Designing a minibinder against EpsM, one round at a time

The target is the putative acetyltransferase EpsM from Paenibacillaceae.

Target sequence, which may be a single domain of the protein: MTEKVQWLIIIGSGGHGKVAADAAVASGRYRVAAFADDKYESDRIKGGILHAPLASIQSLLNQIEDARVVVAVGTNSIRMQIVKRLNLPEEKYATIIHPKAVISPSAKIGHGSVIFAGAVLNADAVIGQHAIVNSNAVVEHDCVIGDFVHISPAVAMAGGVHIEMGAHIGIGACLIPGVSVGAWSTLGAGAVAIRDVPADCTAVGVPASHIRAKNGLVPSVHLKLAGG

Starting minibinder, 81 residues: SEDERFAREFRQNLPIVIGMAEELLPKVREAGDGDIAAFYRELMRLFKEAHANNQEWSPEQLRGLQDMANELVDRVNEALR

Computed backbone of the complex, before any changes:
């Protein structure tokens, strides 16, 4: 059965938004109705595509029958804040899968998540809602990716890895089998996680170690947050 | 040039603009007195003509078409307030 092509409102007009738009169109399931971003003061057609402030989204959804939304904002907390602010039924959020992603038939992907080109989701991998699995990331068998997680480009996750809600796995990081990364933690770019990362912390380096400088405990290794 | 880049982008997006405008037609009718509906129909005719005769419309003419589209956006948003 051929699925209908749906109108898509993309929240986020920066670089990530452009990449999400390309993936959505390439999937053959969406056509872009608008880019929405609070930097826009009013609804304006630019180059033939509507650009609008976030305040316009409810009106646009009322005007465009059966439209879908994706929050294409790379920062996990901001993406979650926008989803809460919109307060839409979960089925209103698009799930975008680039056609060059390789997805096991047994993998599950939640609403609002985006899987970019070259990503691999192997058997029984579970991706939550509003997650980002970025270009060429490998999510091996039995991995569990929580809601609002961002798996940056070229991340390699071995089997059975758990990434809790809101965590950010930096570009090119590697995780050995069975490692967990706690909620809202950051694993730095190029880091190699060989043991669990606690919630609400930053871990960097090879092997990765977490930073706790402001709590009076100093880690054995001085680490810097690998920024984007 | 900047004009050539704009024209190429706008021409590529004409099918999207037309499809979007067609999706919005019932709302345009609800939002306005007959003047908005008449403006919408003329703009749609021009979109379709530009699409069918793609290379015959200059960048300046396509910018004018975009300006008309934004005038329609403004009228509909004002009527829906």
């Amino acid at each position: 059965m051929t699925e209908k092509v749906q109108w898509l409102i993309i929240i986020g007009s920066g670089g990530h938004g452009k990449v999400a738009a390309d993936a959505a169109v390439a999937s053959g399931r969406y056509r872009v109705a608008a880019f929405a971003d609070d930097k826009y003061e009013s609804d304006r057609i630019k180059g033939g595509i509507l650009h609008a402030p976030l305040a316009s989204i409810q009106s646009l959804l009322n005007q465009i029958e059966d439209a879908r939304v994706v929050v294409a904002v790379g920062t996990n907390s901001i993406r979650m804040q926008i989803v809460k602010r919109l307060n839409l039924p979960e089925e209103k959020y698009a799930t975008i899968i680039h056609p060059k992603a390789v997805i096991s038939p047994s993998a599950k992907i939640g609403h609002g998540s985006v899987i970019f080109a070259g990503a691999v989701l192997n058997a029984d991998a579970v991706i939550g809602q509003h997650a980002i699995v970025n270009s060429n990331a490998v999510v091996e068998h039995d991995c569990v990716i929580g809601d609002f997680v961002h798996i940056s480009p070229a991340v390699a996750m071995a089997g059975g890895v758990h990434i809790e809600m809101g965590a950010h796995i930096g570009i090119g990081a590697c995780l050995i089998p069975g490692v967990s990364v706690g909620a809202w933690s950051t694993l730095g770019a190029g880091a190699v996680a060989i043991r669990d990362v606690p919630a609400d912390c930053t871990a960097v380096g090879v092997p990765a170690s977490h930073i706790r400088a402001k709590n009076g405990l100093v880690p054995s290794v001085h680490l810097k947050l690998a920024g984007g | 040039s900047e004009d050539e880049r704009f024209a190429r982008e706008f021409r590529q997006n004409l099918p999207i603009v037309i499809g979007m405008a067609e999706e919005l037609l019932p709302k345009v009718r609800e939002a306005g007195d007959g003047d908005i509906a008449a403006f919408y129909r003329e703009l749609m005719r021009l979109f379709k003509e530009a699409h069918a005769n793609n290379q015959e419309w200059s960048p300046e003419q396509l910018r004018g078409l975009q300006d008309m589209a934004n005038e329609l956006v403004d009228r509909v948003n004002e009527a829906l307030r």

Nothing here is measured in the lab; every structure and outcome is a computed prediction.

Round 1 substitutes L24E in the binder's first helix, and predicted affinity for the target stays about where it is. L24 rests against the target's Q63, whereas the glutamate sits near the target's D43, a charge of the same sign. The binder also shifts, losing a hydrogen bond from its N13 to the backbone of target G47 while bringing its Q12 against target R31. Gains and losses may roughly cancel. The starting design remains the baseline, the design each new variant is built from and compared with.

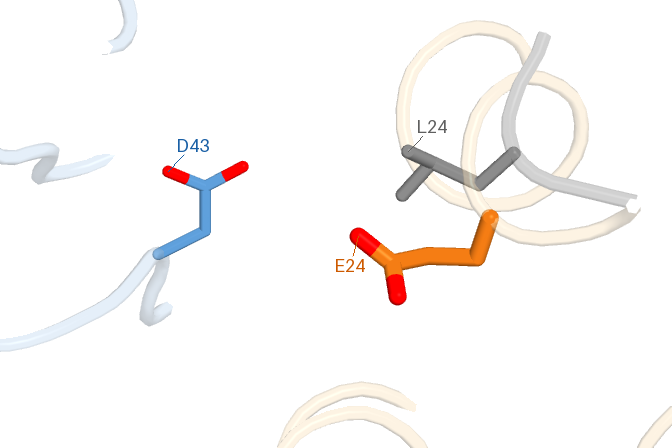
L24E near target D43, with the old binder laid onto the new pose, the old side chain in gray, the new one in orange and the target residue in blue. Each close-up shows one of several predicted models, with close polar atoms joined by dashes; some don't hold up in repeat predictions, and the text doesn't count them.

Round 2 tries N70E in the binder's third helix, and the variant's predicted grip is far looser than before. N70 lies against the target's R44 and I45 and hydrogen bonds to the backbone of I45. With glutamate, the binder has no reliable placement. An asparagine side chain can both donate and accept hydrogen bonds, while a charged glutamate can only accept, so the link to the target's strand may be lost.

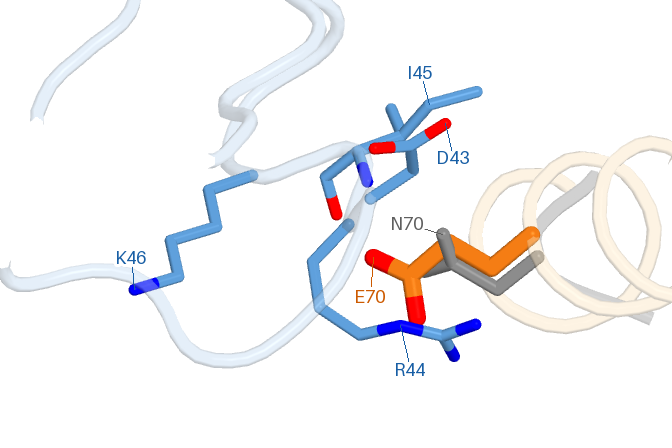
N70E laid onto the earlier pose, with target D43, R44, I45 and K46.

Round 3 combines F6W+N77F, and the modelled complex holds together far less tightly than the baseline. Beforehand, F6 only grazes the target's G47, and N77 hydrogen bonds to the target's D43. Afterward, the binder's position is uncertain. Phenylalanine cannot replace that hydrogen bond, and tryptophan may crowd the target's loop, but the two effects cannot be separated.

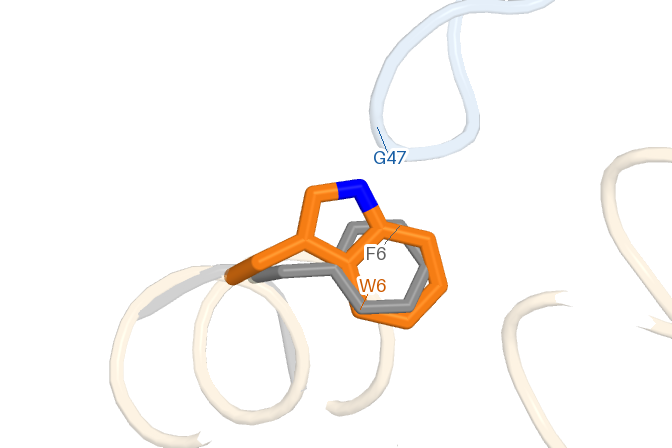
F6W laid onto the earlier pose, with target G47.

Round 4 looks at N70W, which is predicted to impair binding severely. No convincing pose emerges. Tryptophan offers more surface for packing against the target's R44 and I45, but probably cannot reproduce the small amide's bond to the backbone. Together with N70E, this suggests that both size and hydrogen bonding geometry matter here.

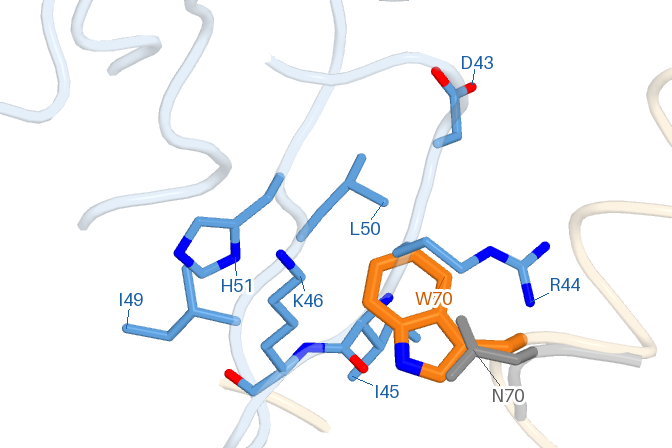
N70W laid onto the earlier pose, with target residues including R44, I45, K46 and L50.

Round 5 tests V17H+Q66Y, and the prediction places it far below the baseline. V17 touches the target's G48, while Q66 lies along target I45 and K46 and hydrogen bonds to the backbone of G47. The variant cannot be placed with confidence. Histidine may be too polar for its spot, or tyrosine too large and rigid to stand in for glutamine, and either could account for the loss.

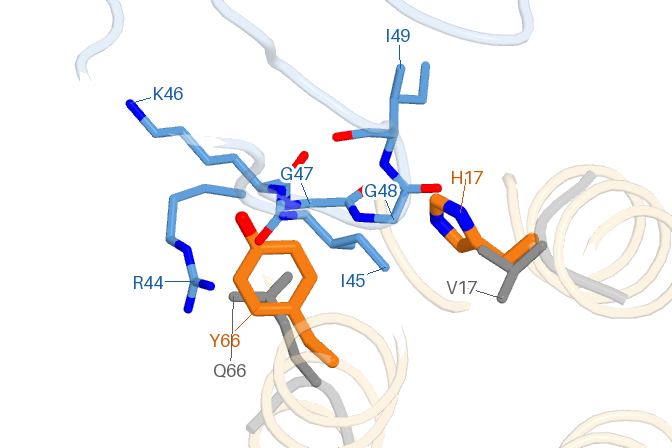
V17H+Q66Y laid onto the earlier pose, with target residues R44 through I49.

Round 6 brings in V17F+A69I, and computationally this binder compares favorably with the baseline. Where V17 reaches only the target's G48, F17 also reaches I45 and I49. The binder's I69 presses on target I45, which A69 hardly meets. The pose shifts too, and the binder's N13 moves its hydrogen bond from the backbone of target G47 to that of G48. Covering more hydrophobic surface plausibly helps, though this round alone cannot credit either substitution. Both enter the baseline.

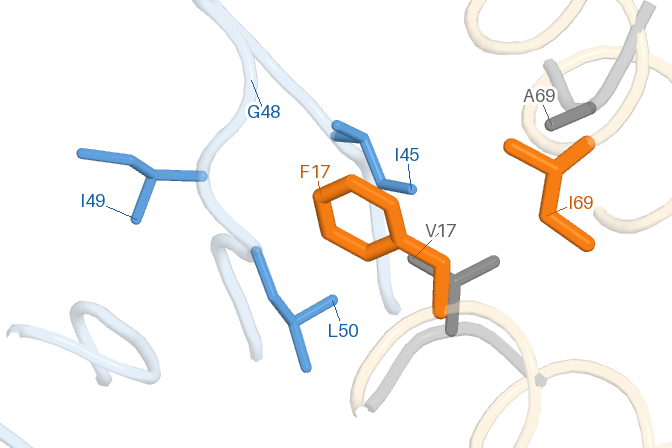
V17F+A69I with target I45, G48, I49 and L50, the old binder laid onto the new pose.

Round 7 makes E23R in the first helix, and affinity is expected to increase. E23 only skims the target's S59 and Q63. Arginine forms a salt bridge with the target's D43 and a hydrogen bond to Q63, so its length and positive charge appear to suit this acidic spot. Elsewhere, the backbone of binder P15 bonds to target Q63, and binder M20 meets target R44. E23R is carried forward.

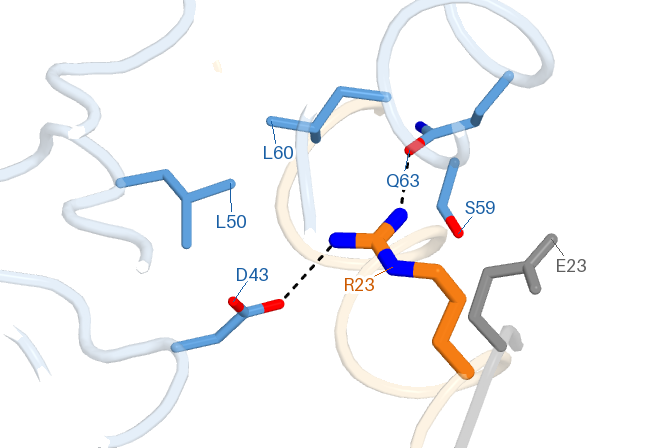
E23R with target D43, L50, S59, L60 and Q63.

Round 8 tries F17K, and the modelled grip is much looser than before. In the baseline, F17 nestles among the target's I45, G48, I49 and L50. With lysine, there is no dependable pose. The likely cost is twofold: a broad nonpolar ring is removed, and a charge arrives among side chains that cannot compensate for it.

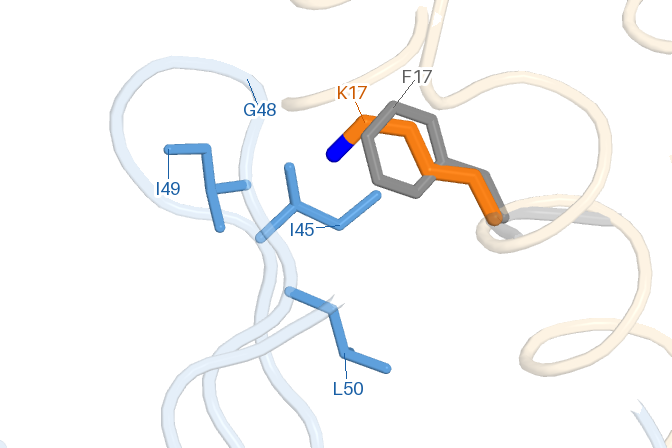
F17K laid onto the earlier pose, with target I45, G48, I49 and L50.

Round 9 tests F17R, and this complex is predicted to bind far less tightly than the baseline. The ring's contacts again give way to an uncertain placement. Arginine has a flat end group, but it is charged like lysine, which supports the idea that this patch prefers a nonpolar partner. F17 stays.

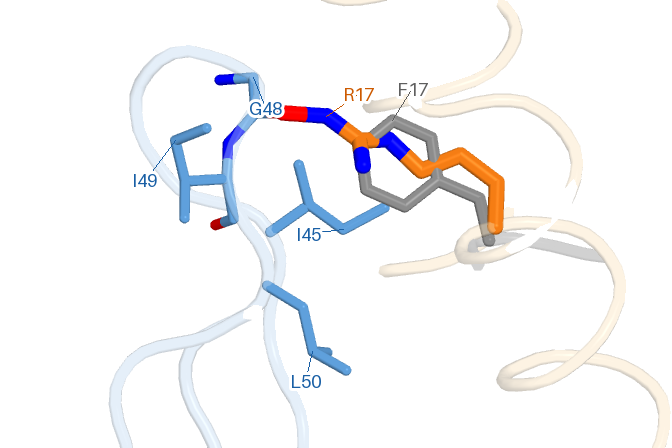
F17R with target I45, G48, I49 and L50.

Round 10 looks at E9I in the first helix, which improves predicted binding. E9 leans on the target's I49, and isoleucine covers both I49 and G48. A branched hydrocarbon is probably a better neighbor for this surface than a carboxylate that prefers water. The binder's N13 also gains a hydrogen bond to the backbone of target V32, while the P15 and M20 contacts that the binder picked up in round 7 disappear. E9I joins the baseline.

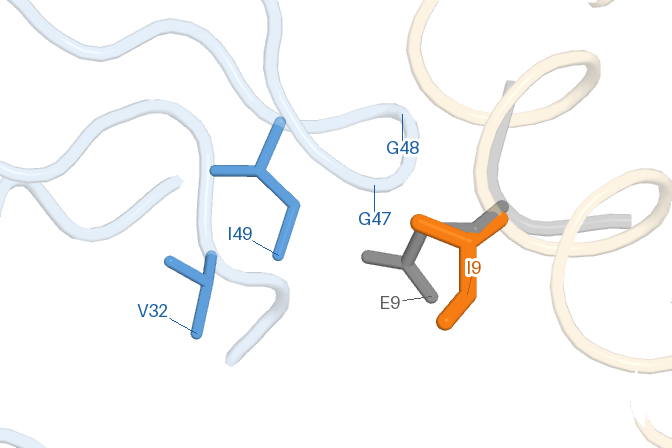
E9I with target V32, G47, G48 and I49.

Round 11 makes G19Y in the first helix, and computed affinity stays roughly put. Glycine scarcely reaches the target's Q63. Tyrosine lies against target Q63 and I64 and forms hydrogen bonds with Q63, and the binder's R23 now touches target L60. The added contacts bring no clear benefit and do not reveal why, so the baseline keeps G19.

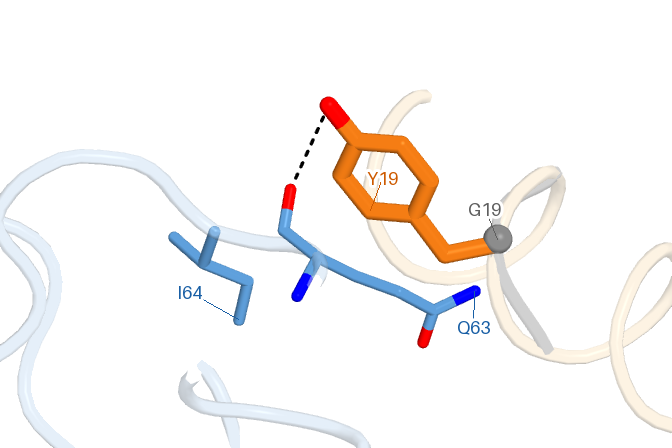
G19Y with target Q63 and I64.

Round 12 tries V73A in the third helix, and the predicted grip is looser than before. V73 brushes the target's S42 and D43, and alanine brushes only D43. Such faint contacts do not really explain the loss. The valine is retained.

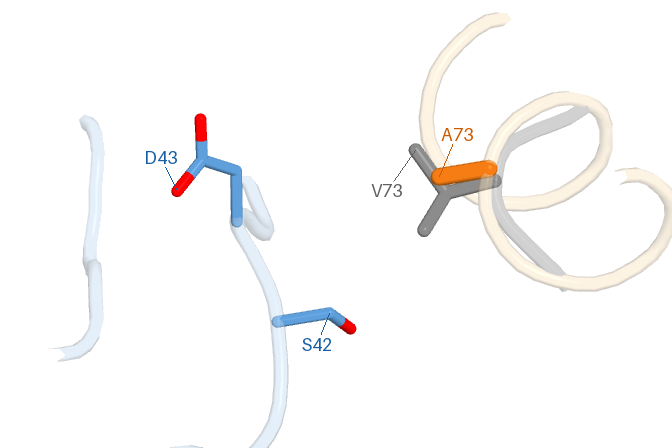
V73A with target S42 and D43.

Round 13 tests E22H in the first helix, and the modelled complex is about as tight as the baseline. Neither glutamate nor histidine makes a lasting contact with the target, which is probably why the change of charge and shape matters little. E22 stays.

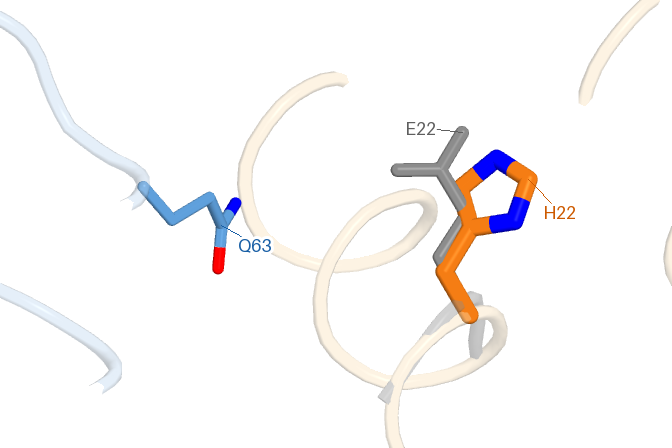
E22H with target Q63.

Round 14 pairs F10I+R23L, which is predicted to impair binding greatly. I10 touches the target's G48, as F10 does. L23 still rests on target Q63 but gives up the hydrogen bond to it and the salt bridge with target D43. The binder's F6 also loses contact with target G48, and its F17 with target I49. The missing polar bonds are a plausible cause, but the smaller residue at position 10 could also unsettle the nearby rings. Neither substitution is kept.

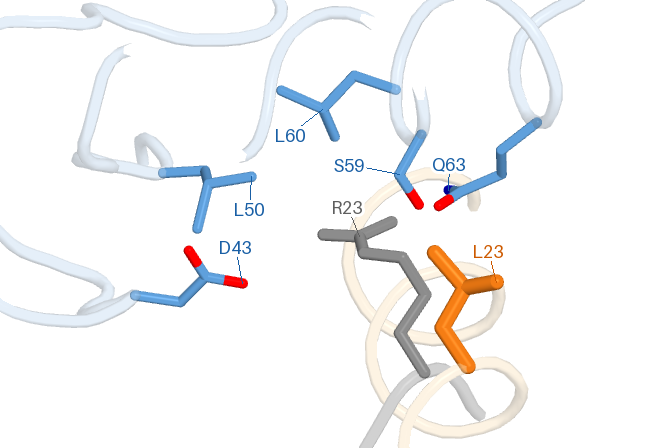
R23L with target D43, L50, S59, L60 and Q63.

Round 15 applies I69A, restoring the starting residue, and the prediction puts it above the baseline. Isoleucine sits against the target's I45 and alanine hardly reaches it, so the contacts do not explain the gain. Perhaps the larger side chain crowds its neighbors. The result suggests that V17F supplies the benefit in round 6, although other positions have changed since then. The baseline takes A69.

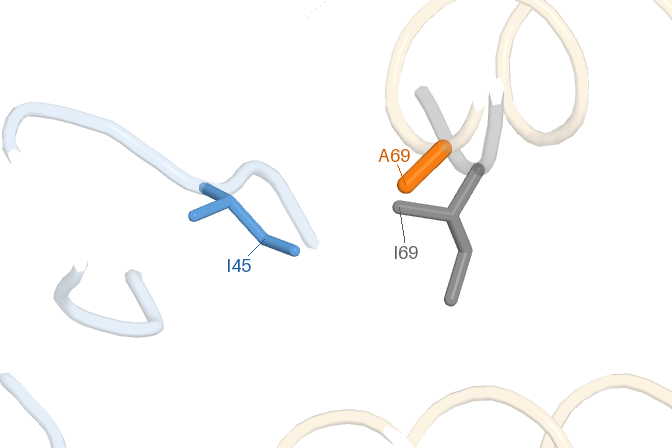
I69A with target I45.

Round 16 introduces R5E near the start of the first helix, and computationally the variant binds comparably to the baseline. Neither residue engages the target consistently, which may be why even a charge reversal is tolerated. R5 remains.

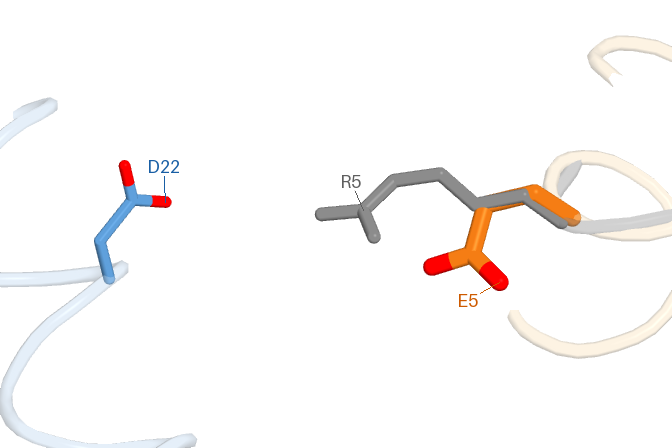
R5E with target D22.

Round 17 makes Q12D in the first helix, and affinity is expected to hold about steady. Q12 lies against the target's R31, whereas the shorter aspartate just grazes target W7 and forms no salt bridge with R31. The hydrogen bond from binder Q66 to the backbone of target G47 also drops out. These contacts seem dispensable in this setting, but with nothing gained, Q12 stays.

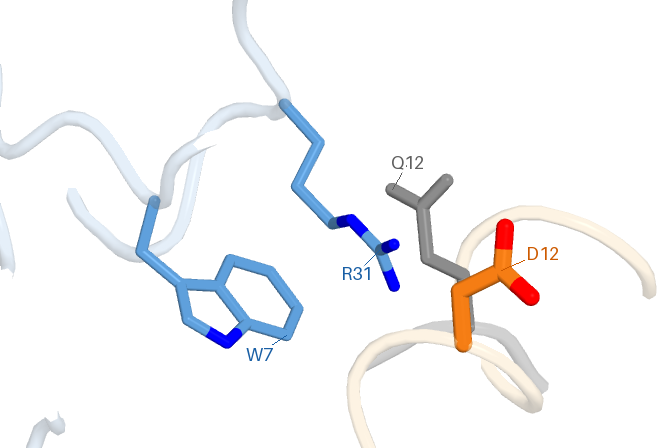
Q12D with target W7 and R31.

Round 18 tries G64A in the third helix, and the predicted grip is neither noticeably tighter nor looser. Alanine generally favors a helix more than glycine does, but neither residue keeps in touch with the target here. The baseline is unchanged.

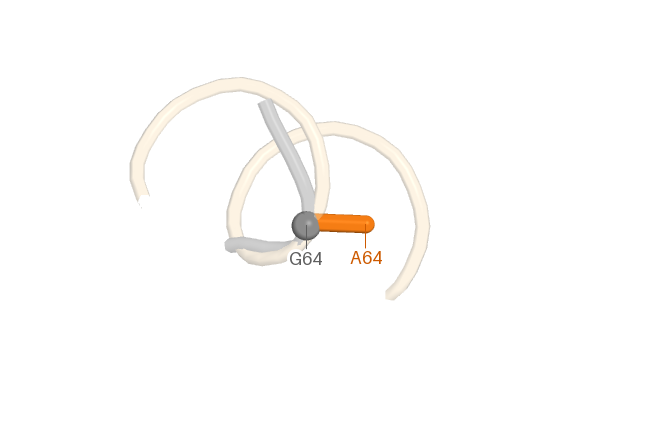
G64A, with no target residue near enough to draw.

The best design of the series carries E9I+V17F+E23R. It is predicted to bind far better than the start, and its interface is modelled with confidence.

Its sequence is: SEDERFARIFRQNLPIFIGMAERLLPKVREAGDGDIAAFYRELMRLFKEAHANNQEWSPEQLRGLQDMANELVDRVNEALR

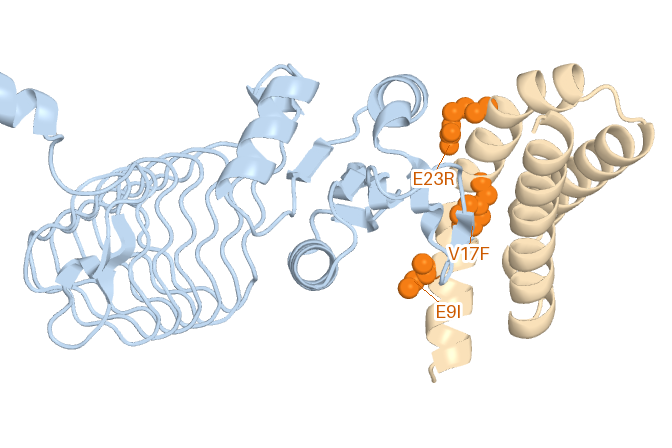
The whole final complex, with the target in pale blue, the binder in pale orange and the side chains that differ from the start as orange spheres.

Against this target, the predictions favor a first helix that covers the target's I45, G48, I49 and L50 with nonpolar side chains. Binder position 17 does best with phenylalanine among the residues tried, and position 9 prefers isoleucine to glutamate. The binder's F6, F10, I16 and M20 complete that face, though none is tested alone. Beside it, binder position 23 favors a long, positive side chain that reaches target D43 and Q63, and binder N13 bonds to the backbone of target V32 and G48.

On the third helix, the predictions favor keeping the polar contacts: binder Q66 to the backbone of target G47 and G48, binder N70 to the backbone of target I45, binder D74 to target R44, and binder N77 to target S42. Of these, the evidence for asparagine at 70 is the most direct. Nearby on the binder, alanine is preferred to isoleucine at 69, and valine to alanine at 73.

The predictions argue against a positive charge at binder position 17, against glutamate or tryptophan at 70, and against the pairs F6W+N77F, V17H+Q66Y and F10I+R23L, each of which replaces a residue that hydrogen bonds to the target. The substitutions tried at binder positions 5, 12, 19, 22, 24 and 64 make little difference. Overall, the favored binder meets the target's hydrophobic strands with nonpolar side chains, its exposed backbone with amides, and its D43 and R44 with opposite charges.